# Shaping a nanobody against a PaaI family thioesterase

The starting design was a 123-residue nanobody, modelled against a PaaI family thioesterase from an uncultured Psychroserpens species. All structures and binding effects here are computed, and none was measured in a laboratory.

Target: MKTLGAQLISITKGEVVISCTLNDTLTQQHGYFHAGVITSIADVACGYAALSTMPDGSDVLTVEFKTNFIRAAETDTIVAKGSVIKSGRTLTFCEGVVTNKAEDVIYATMQATMICLKPKL

Starting nanobody: QVQLQESGGGLVQAGGSLRLSCTASGRTISIYRDGWFRQAPGKDREFVAAISVVKGSTDNAGSVKGRFTISRDNAKNTVYLQMNSLKPEDTAVYYCAARLLSSGTSRRGETYWGQGTQVTVSS

This is the structural model for those sequences.
Amino acid sequence: MKTLGAQLISITKGEVVISCTLNDTLTQQHGYFHAGVITSIADVACGYAALSTMPDGSDVLTVEFKTNFIRAAETDTIVAKGSVIKSGRTLTFCEGVVTNKAEDVIYATMQATMICLKPKL
Amino acid sequence: QVQLQESGGGLVQAGGSLRLSCTASGRTISIYRDGWFRQAPGKDREFVAAISVVKGSTDNAGSVKGRFTISRDNAKNTVYLQMNSLKPEDTAVYYCAARLLSSGTSRRGETYWGQGTQVTVSS
Repeated sequence: MKTLGAQLISITKGEVVISCTLNDTLTQQHGYFHAGVITSIADVACGYAALSTMPDGSDVLTVEFKTNFIRAAETDTIVAKGSVIKSGRTLTFCEGVVTNKAEDVIYATMQATMICLKPKL
Repeated sequence: QVQLQESGGGLVQAGGSLRLSCTASGRTISIYRDGWFRQAPGKDREFVAAISVVKGSTDNAGSVKGRFTISRDNAKNTVYLQMNSLKPEDTAVYYCAARLLSSGTSRRGETYWGQGTQVTVSS
């Protein structure tokens, strides 16, 4: 869980795609992604999507999310797409979808709410 | 958790150039912002430059504008600081920093720091 083995694939305003490929750290059953990994990569995709719509220098915090697990992720690679549904002044509402590489099998969906904060870096 | 390793520091004559690198390992997908800070002996750590992972936009301290350029290779999780036209007053330990997305019950993201690399600019 601490090392996800994930990469940013694409970034556009309000939409981010991340891929995650199985490795020794991610597999506790051969060929399966754990629900925690699926949830984490969807949350990151939503967080990046939200950030892409926020002013420069903004920070983001996930306020809440709900994940529906649709189908067991029996595959080598999953793709998480985070999309902004609505960007308000303080809150940004996102959806996430986790699929296979071809995007024709859905493993999970997410609804997430993000809050925009001032950065402290 | 993220671990940061700086490299590329050293001794250089005034007017010269150095390129610092900082490679991240661990939960690097959560990094959304990278930065460089520096600390000279007896002084507070000061901001040098920052870059957004998502937007690629950069910010530089006024004292290094036009001389230092920050950049990032997202595929390698490596951030660079190209330092040109170096002056003796640039002598310091340079630290890279990474700020991670936060979720769940955390109210703010975590900032992780490297161990630092010495840059010495001689007259």

Numbering runs sequentially along each chain, without an antibody scheme. The nanobody sat across a target helix carrying V44, Y48, L51 and S52, with its CDR1 residue Y32, CDR2 residue V54 and CDR3 residue L101 all resting against the target's Y48. Around them, its I29 reached a neighbouring strand, K55 and R99 formed salt bridges with the target's D56 and D59, and S102 paired backbone to backbone with the target's T62.

Each step changed the running best, which at first was the starting design. Every change was to the nanobody.

1. G26H+I29L+R108W left the predicted hold on the target looser. In CDR1, G26 had grazed the target's N-terminus and I29 had packed on target A6, Q7 and I18, while R108 in CDR3 had lain near the like-charged target K120. The variant had no reliable pose, so the cost could not be assigned to any one change.

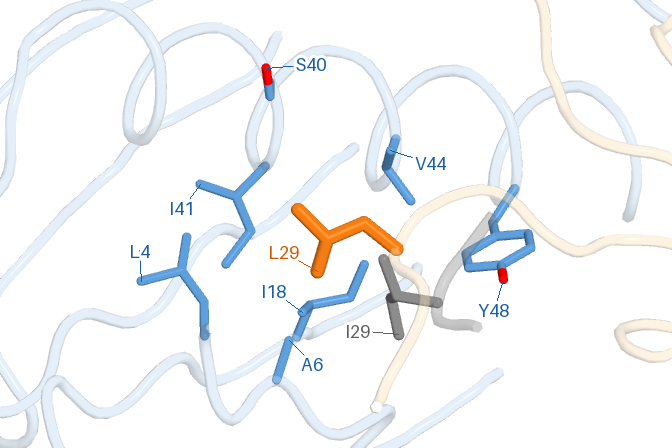
I29L near target A6, I18 and V44, with the old side chain gray, the new one orange and target residues blue. Dashes in these pictures mark polar contacts in a single prediction; some don't hold up in repeat predictions, and the text doesn't count them.

2. G26N+A97G+R99Q made the nanobody bind worse in the prediction. G26 and the CDR3 residue A97 had made only glancing contact, whereas R99 had paired with target D59. Neutral glutamine cannot form that salt bridge, a plausible cost, though the variant's position was too uncertain to inspect.

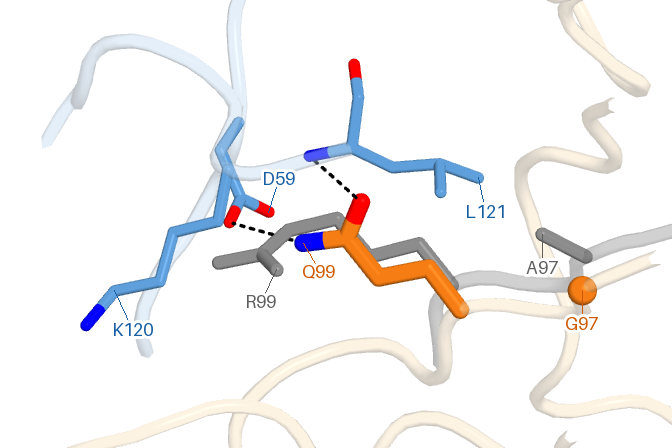
R99Q and A97G beside target D59, K120 and L121.

3. With R99Q alone in place, the target was predicted to be engaged less well. Glutamine still lay against target L121 and hydrogen-bonded to its backbone, but the D59 salt bridge vanished, as did the bond from S102 to target T62. A neutral hydrogen bond apparently could not replace the charge pair.

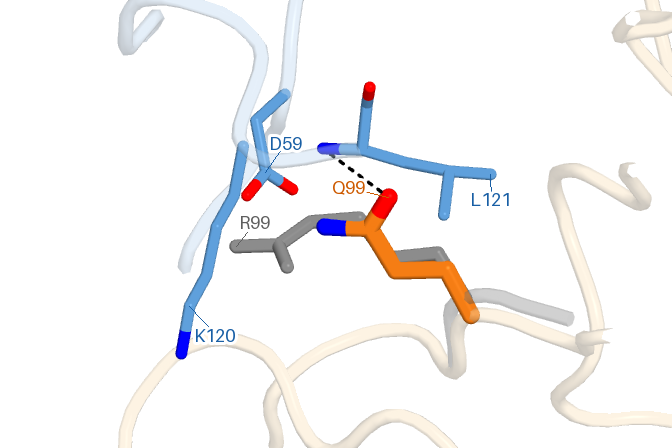
R99Q beside target D59, K120 and L121.

4. R33K+V54T+R99Q loosened the modelled grip. R33 in CDR1 had hydrogen-bonded to the backbone of target G57, and V54 had nestled against target Y48, L51 and S52, a largely greasy patch where threonine would add a hydroxyl. No dependable pose emerged, and R99Q had already been costly alone, so the other changes could not be judged.

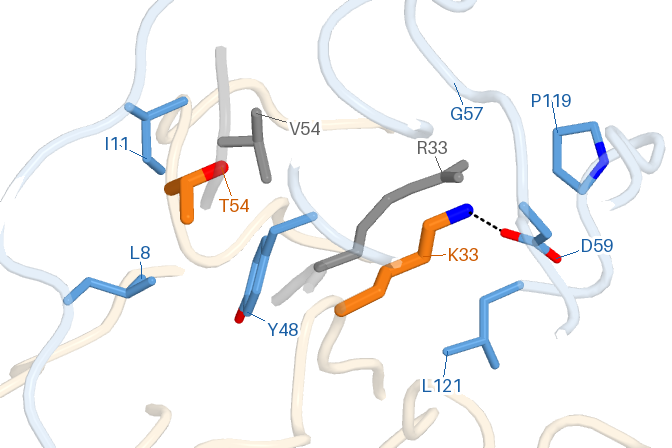
V54T and R33K with target Y48, G57 and L121.

5. Y32S+S106G+R108P improved predicted binding and became the running best. Y32 had packed on target Y48, L51 and D59 and hydrogen-bonded to D59, while serine only brushed Y48 and L51. In CDR3, position 106 still skimmed target L61, and P108 made no steady contact, ending the pairing of like charges with target K120. R99 now packed on D59, and S102 traded its T62 bond for packing on L61. Less crowding around D59 or less repulsion may have helped, but the changes were not tested separately.

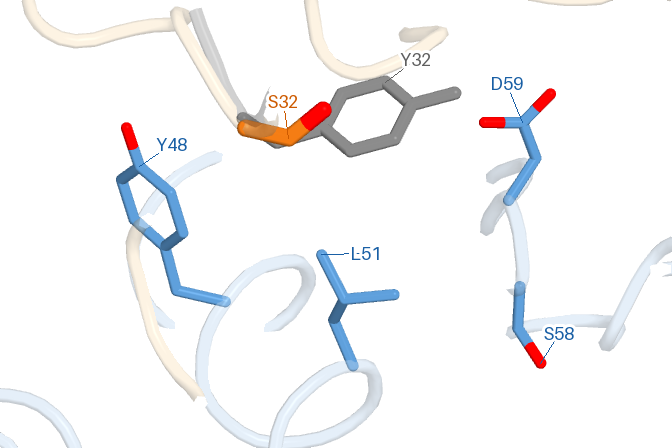
Y32S among target Y48, L51, S58 and D59.

6. With S32G, modelled engagement was far worse, and the nanobody no longer settled convincingly. Serine's faint contacts with target Y48 and L51 hardly explain so large a drop. Tyrosine and serine had both supported a pose here, so glycine may have made CDR1 too flexible.

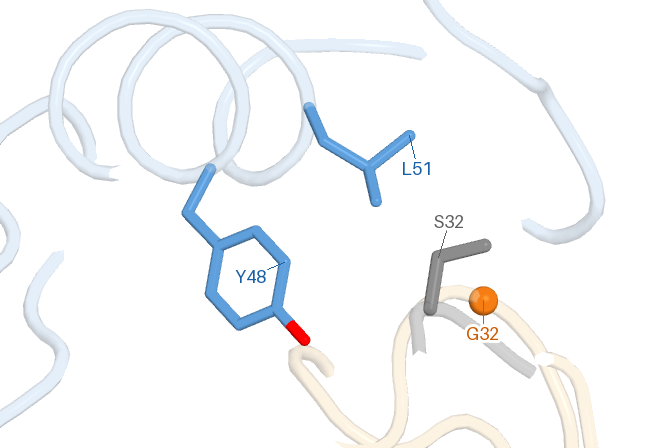
S32G next to target Y48 and L51.

7. I29Y+R33F weakened the predicted hold. Tyrosine kept the backbone hydrogen bond to target Y48 and the contact with A6, but exchanged isoleucine's packing on Q7, L8 and I18 for V44, perhaps because the ring fitted poorly against the strands. Position 33 shifted from target L121 to G57, and R99 stopped packing on D59.

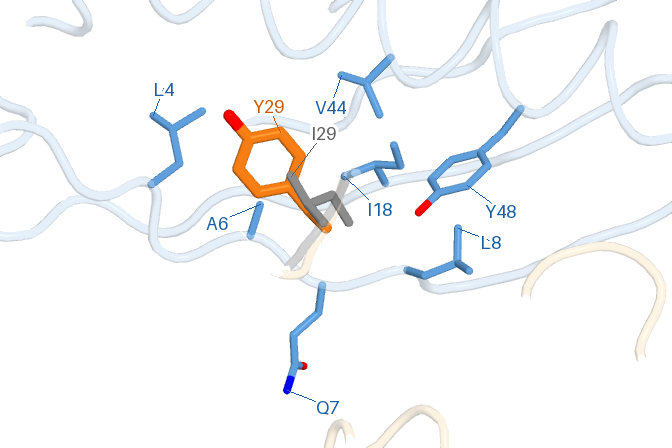
I29Y among target A6, Q7, L8, I18 and V44.

8. R33Y+V53P+L101D made computed binding much worse, leaving no trustworthy pose. R33 had leaned on target L121, V53 in CDR2 had grazed L8, I11 and Y48, and L101 had packed on V44 and Y48. Burying an aspartate on that nonpolar surface would probably be costly, though proline could also have distorted CDR2.

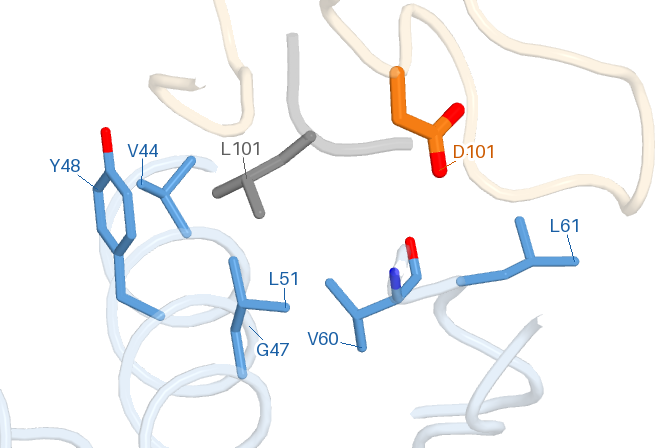
L101D, overlaid on the earlier design's pose, near target V44, G47, Y48 and V60.

9. With R33I+K55I+L101T, the target was engaged far less well in the model, and the placement was unresolved. K55 in CDR2 had bonded to the backbone of target M54 and to the acidic D56, which an isoleucine side chain cannot do. Threonine offered target V44 and Y48 less greasy surface than leucine, and R33 had been resting on L121. Any of these could have mattered.

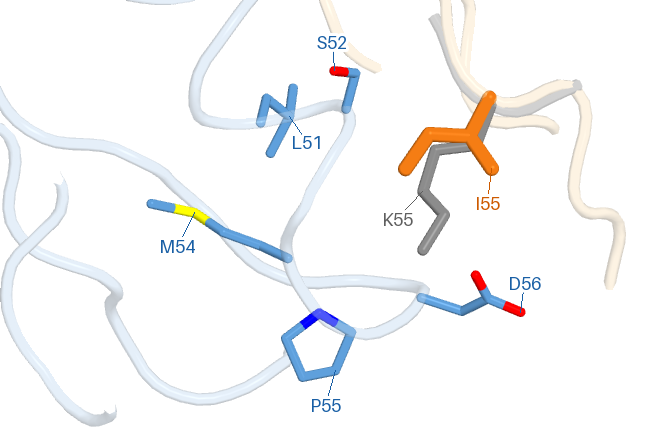
K55I, overlaid on the earlier design's pose, near target M54, P55 and D56.

10. R33I+V53I+S57D left the predicted grip far looser. Besides replacing R33 at target L121, it enlarged the lightly engaged V53 and put an acid at CDR2 position 57, which had just reached target D56. Repulsion between the aspartates is a reasonable guess, but there was no credible pose to check.

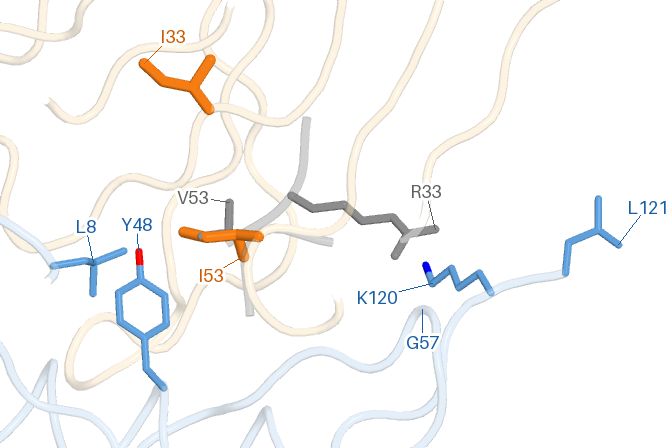
V53I and R33I with target L8, Y48, G57 and L121.

11. R33W+V53T made the nanobody bind worse in the computation. Tryptophan lay on target L121 as arginine had, T53 pressed more closely on Y48 than valine, and K55 gained packing on D56. These contacts do not explain the decline.

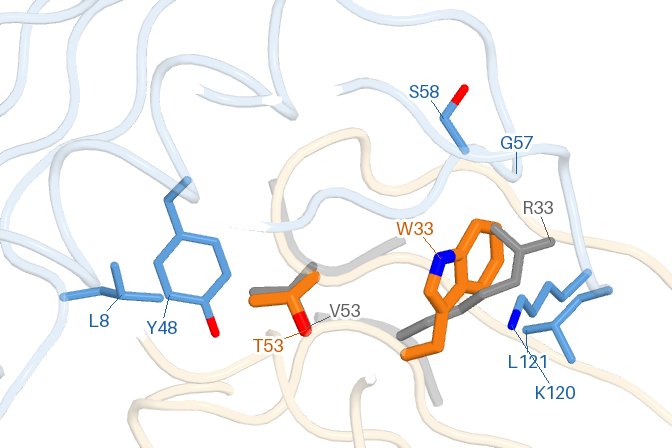
R33W and V53T with target L8, Y48 and L121.

12. With I29R+D34E+G104D, predicted engagement fell. Arginine moved to target L4 and V44, giving up isoleucine's strand contacts and backbone bond to Y48, which suggests a poor match for that nonpolar spot. Position 34 in CDR1 had no steady contact before or after. In CDR3, D104 lost glycine's slight touch on target T62, while R99 picked up P119.

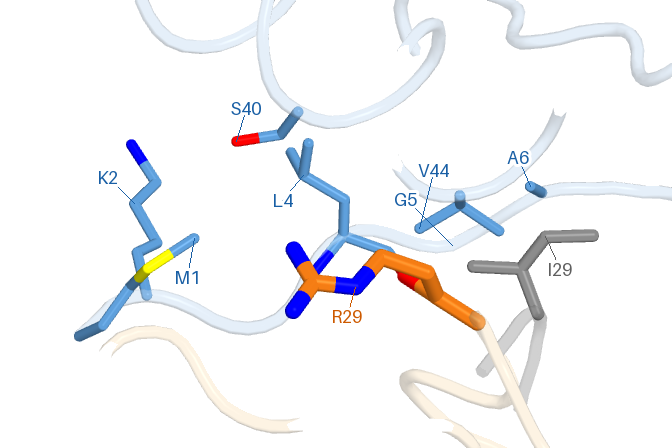
I29R near target L4, A6 and V44.

13. V53G+K55Y+L101N greatly loosened the modelled hold, with no clear pose remaining. The changes removed the valine near target Y48, the charge that paired with D56, and the leucine covering V44 and Y48. Losing nonpolar packing and a salt bridge together probably asked too much.

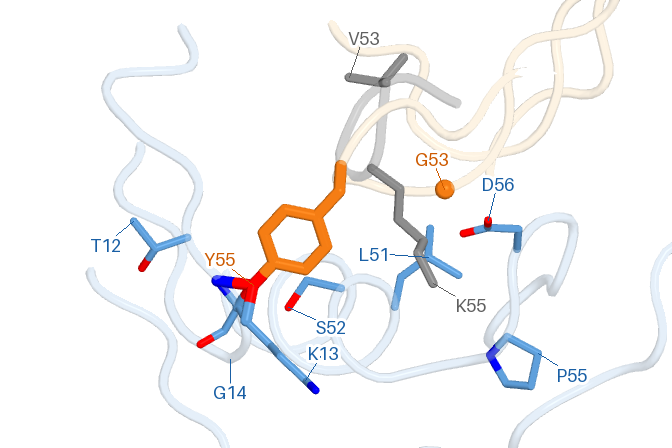
K55Y and V53G with target L51, S52, P55 and D56.

14. S30G+S103T gave better predicted binding and was carried forward. Both serines had made only light contact. G30 in CDR1 now made a backbone hydrogen bond to target Y48 as I29 lost its own, and T103 in CDR3 packed on target D43. S102 regained its T62 bond, although I29 let go of Q7 and R99 lost packing on D59. Glycine's freedom or threonine's extra methyl group may have seated the loops better.

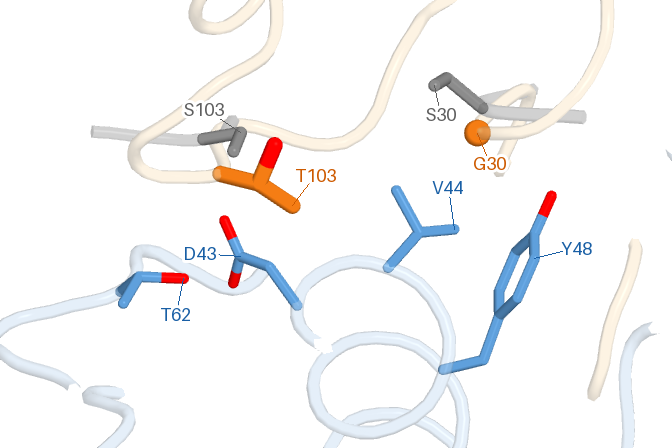
S103T and S30G with target D43, V44, Y48 and T62.

15. With G104S, the target was predicted to be engaged about as well as before, and the running best stayed. Glycine's backbone hydrogen bond to target D43 faded to a light touch, T103 stopped packing there, and S102 lost its T62 bond. The tie suggests that these contacts were individually dispensable.

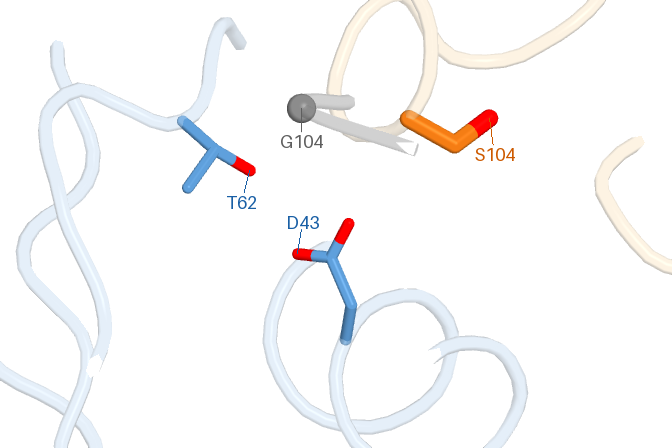
G104S beside target D43 and T62.

16. S102G tightened the predicted hold and became the running best. Serine had paired its backbone with target V60 and T62 and packed on L61, while glycine kept only the V60 bond. Fewer contacts cannot explain the gain by themselves, but glycine may have let CDR3 meet the target strand with less strain.

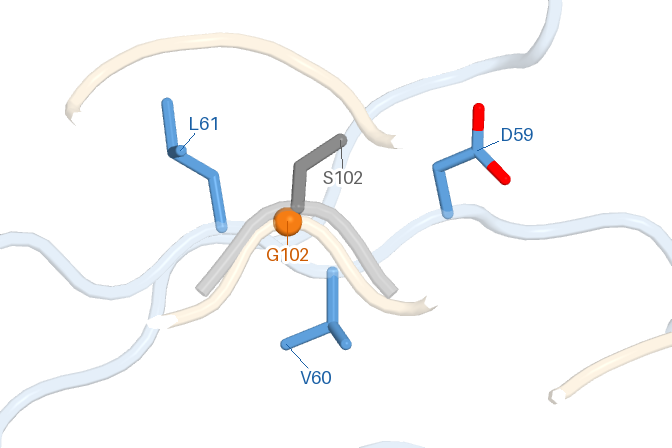
S102G alongside target D59, V60 and L61.

17. I29R+I31D+G104M made modelled binding far worse. I29 had packed on target A6 and I18, and the backbones of I31 in CDR1 and G104 had bonded to Y48 and D43. No firm pose was found, though putting charges in place of greasy CDR1 residues was a likely burden.

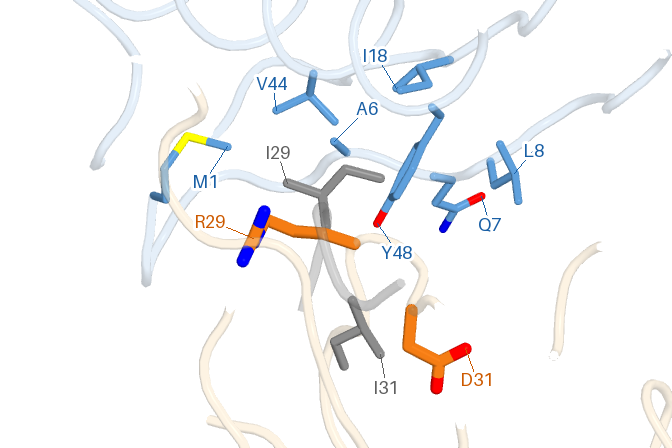
I29R and I31D near target A6, I18, V44 and Y48.

18. With I31E+R99H+T103R, predicted engagement dropped sharply and the pose became uncertain. Glutamate brought a charge to a position bonded to target Y48, and a long arginine replaced a threonine that by now only grazed D43 and T62. Histidine, shorter and mostly neutral, was unlikely to preserve the D59 salt bridge, echoing step 3.

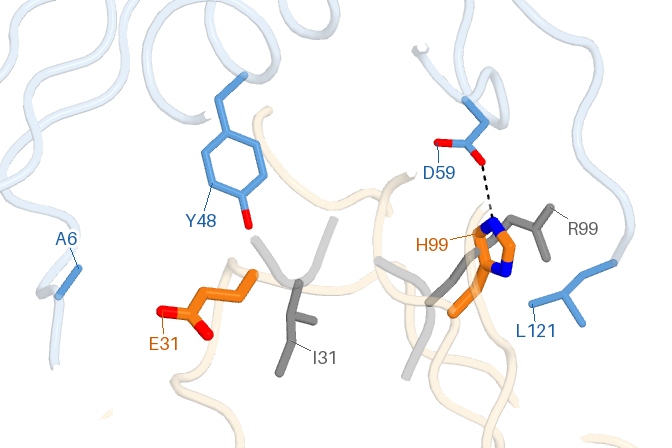
R99H and I31E with target Y48, D59 and L121.

The overall best was the design from step 16, carrying S30G+Y32S+S102G+S103T+S106G+R108P. It was predicted to bind far better than the start, with a confidently modelled interface.

Final nanobody: QVQLQESGGGLVQAGGSLRLSCTASGRTIGISRDGWFRQAPGKDREFVAAISVVKGSTDNAGSVKGRFTISRDNAKNTVYLQMNSLKPEDTAVYYCAARLLGTGTGRPGETYWGQGTQVTVSS

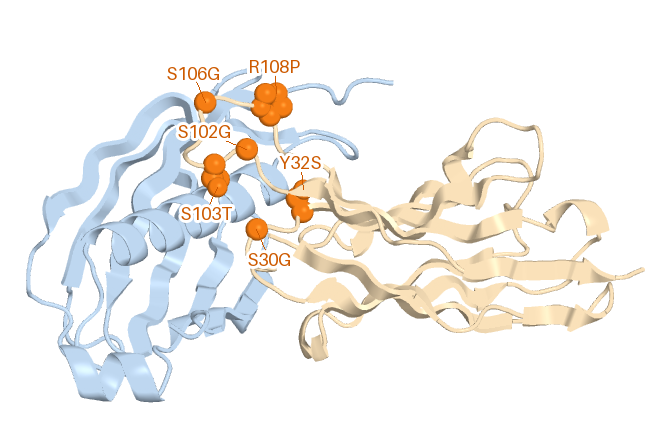
The final complex, with the target pale blue, the nanobody pale orange and side chains that differ from the start as orange spheres.

For this target, the predictions favor nonpolar side chains over the helix and nearby strands, with positive charges at the rim. In the final model, the nanobody's L101 covered target V44, G47, Y48 and V60, its V54 covered I11, Y48, L51 and S52, and its I29 met A6 and I18. Its K55 and R99 paired with target D56 and D59, with S57 also bonding to D56. Of these positions, only R99 was tested alone.

The predictions also favor loops that bring their backbone close, as the nanobody's G30 and I31 did at target Y48, G102 at V60 and G104 at D43. Glycine was preferred to serine at 102, about equal at 104, and much worse at 32.

They argue against glycine at 32 and against removing the charge at 99. More tentatively, because these changes came in groups, they disfavor polar residues at 54 or 101, charges at 29 or 31, and replacing K55 or R33.